The target is a DUF1152 domain-containing protein from Sulfolobaceae: MTFKFKVRTQIIHAKSRAYYFSLAYSCKKYKVPKSILSNMKAFVFGIGGGGDILSALLPYVYYKRLGYEVKLGAVVWERYVEDPLPGPICKEDLVNFEEINDYVYKVRSNSYAIRGDLKVVPQLMRVLKVVNDYGFAICNKGGDIGMSEALNDLIDKEKFDLVIGVDAGGDVLANGGEKGLGSPLIDSISLASLVSLKVKSILGIIGAGSDGELDYEYILRRISEVAKIGGLLDSKGIDNDVANLMGEALKIVNTEASRIPFEAFHGLYGEVKIRNGTRKVYVNPVSSVMFFLDPKKLAQISGIYKIVAGSRSLDEANEKFHRYGIYTEYDFEKDLFEKFGFNSRNATYDELQRIREEGISRVKSGNVFNS

The starting design is a 63-residue minibinder: MSRAVKKIIKRLAKELGFKESEVDVIEIEFDDGSTLYELKLSDGRILYIYIDPTIKIEIFEKE

The site on the target combines a strand running from K6 to I12, a stretch of helix and loop carrying Y20, K29, Y30 and I36, and a largely hydrophobic region around Y62, Y68, L162, I202 and L233. The starting binder has no reliable predicted placement against it. All structures and outcomes here are computed rather than measured, so real binding may differ.

## D24Q and P53F

What happens with D24Q in the binder's first strand and P53F in a loop? The mutant is predicted to bind worse. One swap removes a charge and the other replaces a rigid proline with a large aromatic, but neither design settles into a dependable position, so contacts cannot explain the decline.

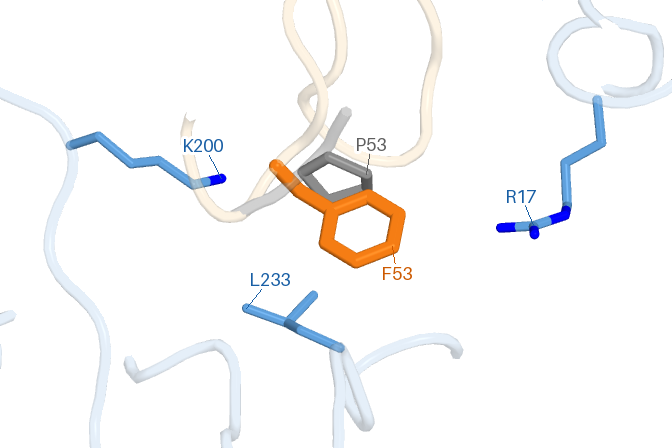
P53F beside target R17, K200 and L233, with the old side chain in gray, the new one in orange and target residues in blue. In every panel, a dashed line is a polar contact in that particular model; the text follows the consensus of the predictions, so the two can differ.

## D24E and K62E

Does it matter if D24E lengthens an acid in the first strand while K62E reverses a charge near the binder's tail? Predicted affinity stays about the same. The binder's placement remains uncertain, and the starting sequence is kept.

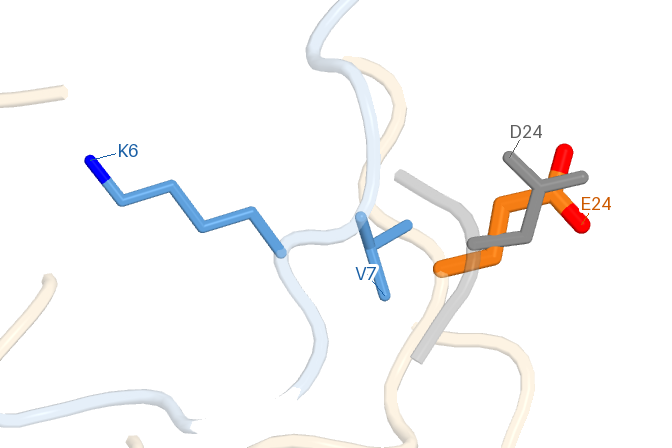
D24E shown with target K6 and V7.

## E58D

How about shortening an acid in the binder's fourth strand with E58D? The swap is predicted to be harmless, but it brings no gain and is dropped. There is still no trustworthy interface to interpret.

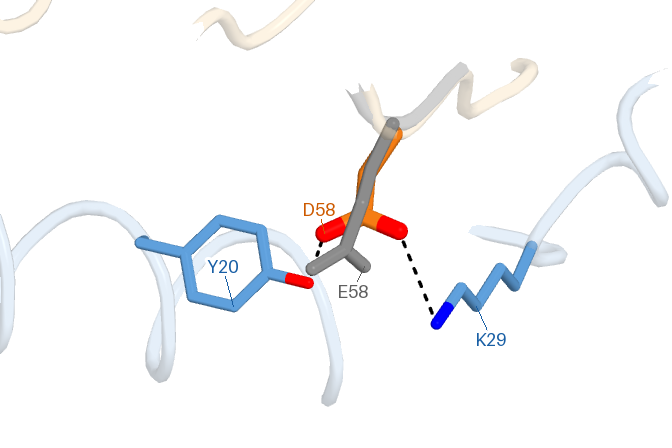
E58D near target Y20 and K29.

## K10E and R11W

What do K10E and R11W, neighbors on the binder's helix, do together? This mutant is expected to be a stronger binder and becomes the best design so far.

The binder now has a defined position. Its W11 rests against target P33 and I36, a nonpolar surface suited to a broad ring, while its E10 only grazes target M1 and F3. That packing may help, as may the helix's reduced positive charge, but neither swap can take the credit alone.

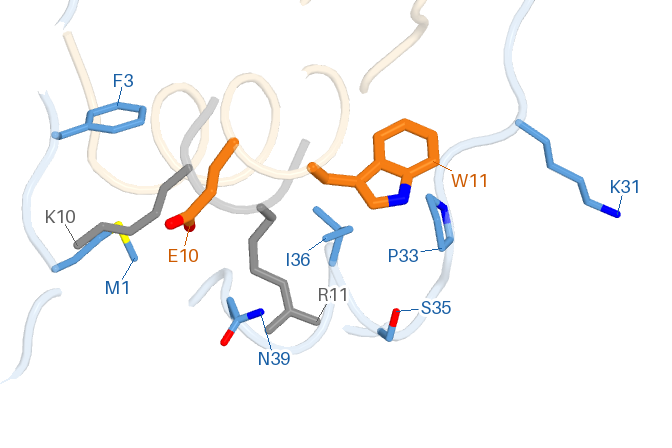
R11W and K10E with target residues including M1, F3, P33 and I36.

## I26E and T54H

What follows from I26E in the first strand and T54H in the loop before the fourth? Predicted affinity decreases sharply, and both swaps are discarded.

Beforehand, binder I26 only brushes target R8 and Q10, whereas T54 nestles against target I202, L233 and D234 and makes a backbone hydrogen bond to Y63. Afterward, the binder has no reliable placement. Histidine may fit that spot poorly, or glutamate may weaken the strand, since it favors strand geometry less than isoleucine does.

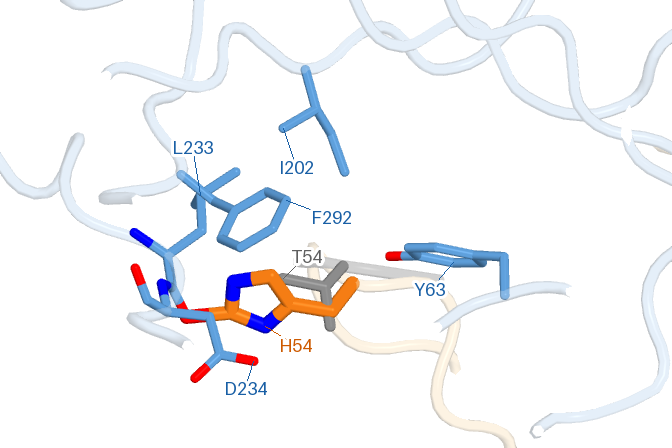
T54H among target Y63, I202, L233, D234 and F292.

## P53L

How does the same binder loop respond to P53L alone? The mutant is expected to be a weaker binder, so proline stays.

Either side chain leans on target L233, but other contacts disappear: binder T54 leaves target I202, I55 leaves target L162, and K6 leaves target F3. Proline restricts the backbone, and a bulkier, more flexible replacement may shift its neighbors out of place.

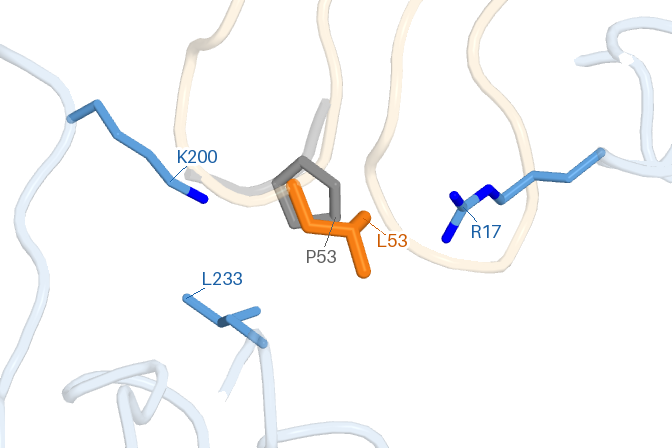
P53L alongside target R17, K200 and L233.

## I55M

What about I55M, at the start of the binder's fourth strand? The swap is predicted to be helpful and is carried forward.

Both residues make a backbone hydrogen bond to target Y68 and lie against L162 and K200. Elsewhere, binder Y48 gains contact with target C27, while binder K6 loses target F3 and binder E27 loses its backbone bond with target R8. Unbranched methionine may settle more easily here, though these mixed changes do not clearly explain the gain.

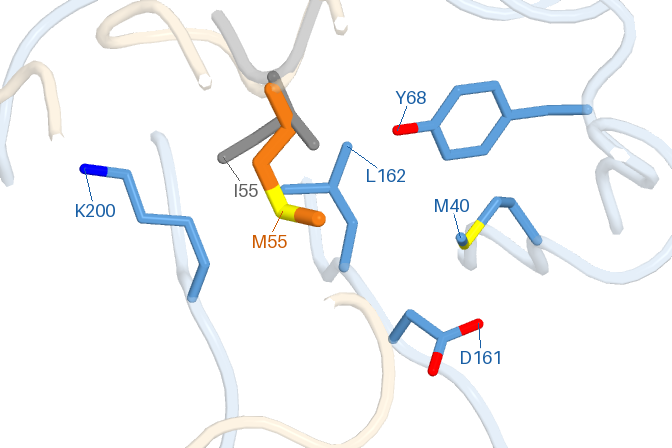
I55M surrounded by target M40, Y68, D161, L162 and K200.

## W11R and P53S

What if W11R restores the helix's arginine while P53S puts serine in the loop? The mutant is predicted to bind about as well, and the best design so far stands.

Binder R11 gives up target P33 but keeps I36, and it touches S35 and hydrogen bonds to its backbone. Binder E15 and L12 pick up target P33 and I36, respectively. In the loop, serine keeps proline's backbone bond to target K200 but loses L233. These trades may balance, and they suggest that tryptophan is not the only workable choice at position 11.

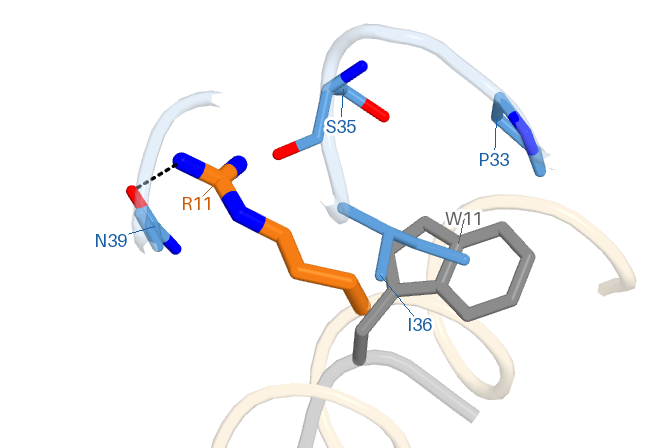
W11R facing target P33, S35, I36 and N39.

## F30L and T54I

How does the binder fare with F30L in its first strand and T54I in the loop? Predicted affinity increases, and both swaps join the best design so far.

Binder I54 retains threonine's contacts with target I202, L233 and D234 and the backbone bond to Y63, and it also reaches Y62 and F292. Replacing a hydroxyl with hydrocarbon plausibly suits this oily pocket. Binder L30 merely skims target S16 and Y20, where phenylalanine sat against S16.

The gain comes even though target D234 loses its salt bridge with binder K56 and ends up near the like-charged binder D52. T54I looks the likelier contributor, but it is not tested alone.

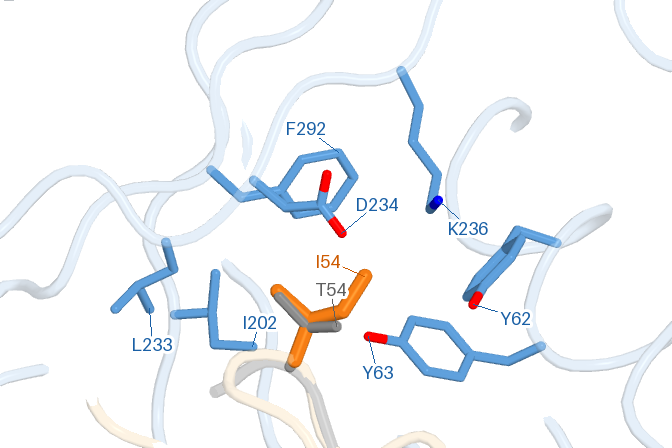
T54I amid target Y62, Y63, I202, L233, D234, K236 and F292.

## K7N and E29F

Do K7N in the helix and E29F in the first strand make a difference? Together they are predicted to be harmless, with no advantage, and neither is kept.

Binder K7 forms a salt bridge with target D161 and a hydrogen bond to the backbone of N39, whereas the shorter asparagine hardly reaches N39. Binder R3 takes over the salt bridge, which may compensate. At position 29, phenylalanine makes only glancing contact with target I11 and I12, just as glutamate does.

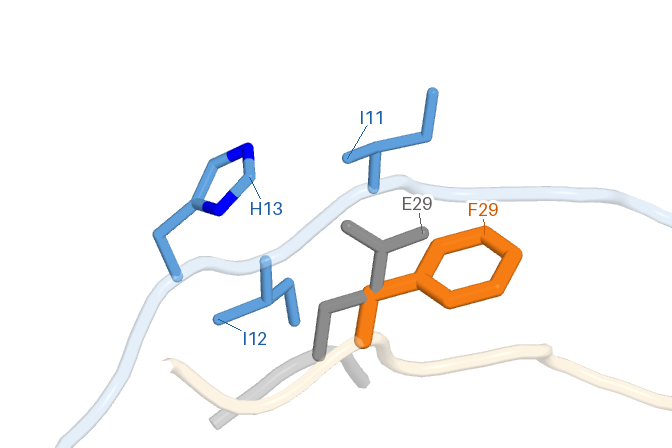
E29F next to target I11, I12 and H13.

## E58Q

What does neutralizing a fourth-strand acid with E58Q do? This swap is predicted to be harmful, so glutamate remains.

Binder E58 lies against target K29 and forms a salt bridge with it. Glutamine, similar in size but uncharged, hydrogen bonds to target Y20 instead. The likely reading is that a negative charge is useful near this lysine.

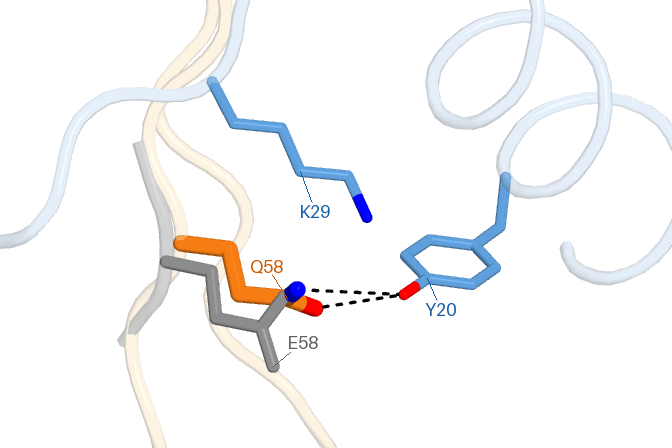
E58Q with target Y20 and K29.

## S21Y and K56F

What comes of adding two aromatics, S21Y in a binder loop and K56F in the fourth strand? The mutant is predicted to bind worse and is set aside.

Binder S21 has no consistent partner, and tyrosine only brushes target K4, F5 and K6. Binder F56 keeps lysine's contact with target L66 and adds Y63 and K236, but nearby I54 loses target Y62 and M55 loses target D161. The new ring may make its contacts at its neighbors' expense, although the tyrosine could also be responsible.

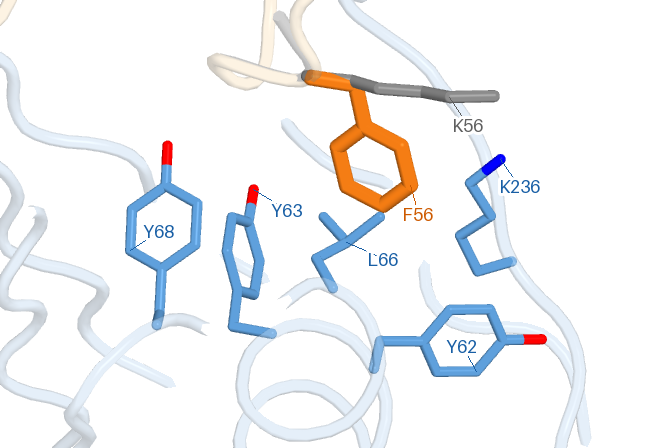
K56F beside target Y62, Y63, L66, Y68 and K236.

## V25I

What does one extra carbon do, added to the binder's first strand by V25I? The mutant is predicted to bind better and becomes the best design so far.

Valine touches target V7 and pairs its backbone with R8. Isoleucine keeps both interactions, adding contact with target F5 and a backbone bond with K6. Both residues branch close to the backbone, which suits strands, and the longer one probably fills the space more snugly. Farther away, binder R3 shifts from target K159 and F160 to a hydrogen bond with N39, and binder M55 gains target M40.

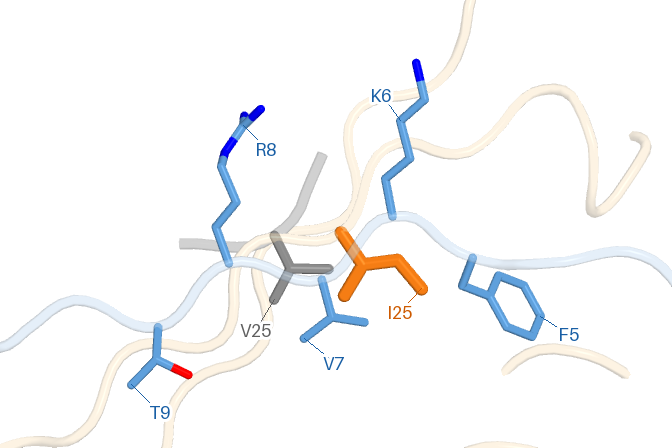
V25I along target F5, K6, V7, R8 and T9.

## E27D and I57L

How do two conservative swaps, E27D in the first strand and I57L in the fourth, play out? The result is expected to be a much weaker binder, and neither is retained.

Binder E27 pairs its backbone with target R8 and Q10, while aspartate loses those bonds and only skims Q10, I11 and I12. Binder L57 keeps target M40 and gains L37, but gives up isoleucine's packing and backbone bond with Y68. Both replacements generally favor strands less than the originals, so either could be disturbing the backbone alignment.

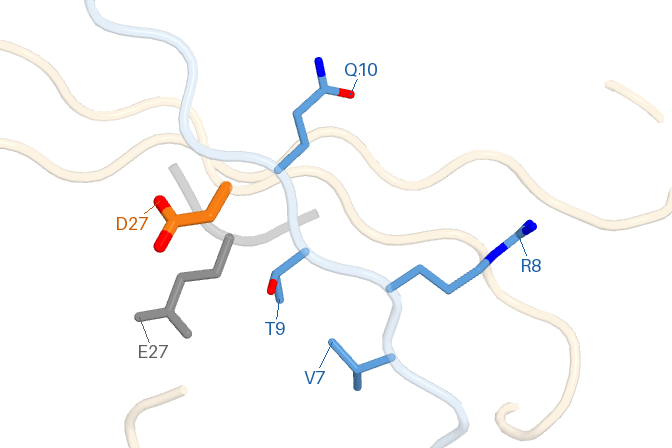
E27D opposite target V7, R8, T9 and Q10.

## E29P and F60Y

What is the effect of E29P in the first strand with F60Y in the fourth? Predicted affinity decreases, and the pair is dropped.

Binder E29 rests on target T9 and pairs with the backbone of Q10. Proline loses both contacts and bonds with the backbone of target K15 instead. Binder Y60 retains phenylalanine's contacts with target Y20, C27 and K29, adding A24 and a hydrogen bond to Y20. Proline, which lacks the backbone NH used in strand pairing, is the more plausible cause, though the swaps are not separated.

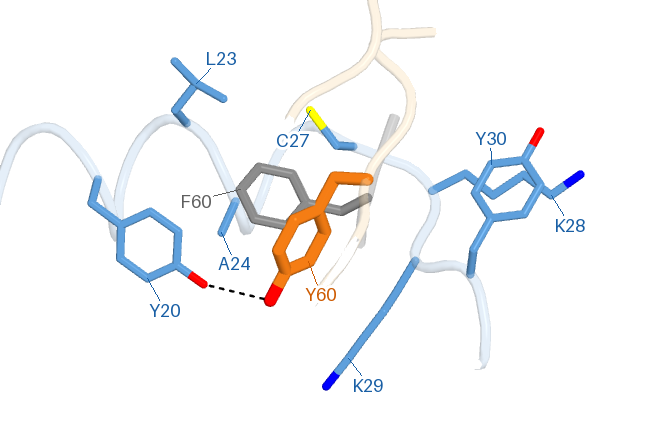
F60Y with target residues including Y20, A24, C27 and K29.

## What this target wants

The overall best design carries K10E, R11W, V25I, F30L, T54I and I55M: MSRAVKKIIEWLAKELGFKESEVDIIEIELDDGSTLYELKLSDGRILYIYIDPIMKIEIFEKE

It has a confidently modelled interface and is predicted to bind far better than the start.

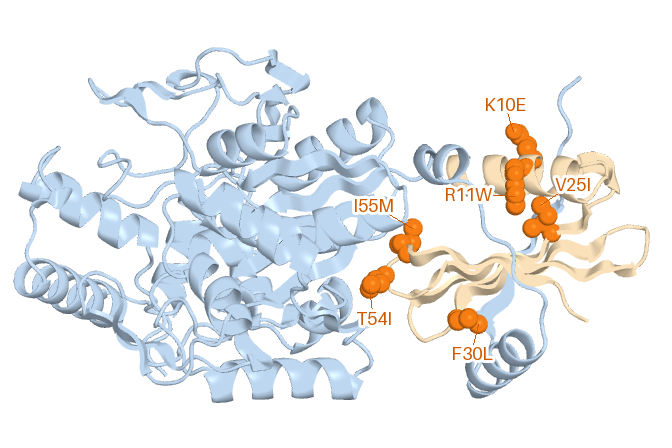
The whole complex, with the target in pale blue, the binder in pale orange and side chains that differ from the start as orange spheres.

The predictions favor a binder that pairs backbones with the target in two places. Binder positions 25, 27 and 29 run along target K6, R8 and Q10, with isoleucine preferred over valine at 25, while binder I59 and E61 pair with target Y30 and K28.

They also favor nonpolar side chains nearby: binder I54 in the pocket lined by target Y62, I202, L233 and F292, M55 against target M40 and L162, and I57 against target M40 and Y68. Binder F60 supplies a ring beside target Y20, and W11 covers target P33 and I36, although arginine appears workable there. Glutamate is preferred to glutamine at 58, even though its salt bridge with target K29 is absent from the final model.

The predictions argue against bulky replacements for binder P53. Less certainly, because the evidence comes from paired swaps, they also disfavor histidine at 54, phenylalanine at 56 and poorer strand formers at 26, 27, 29 and 57.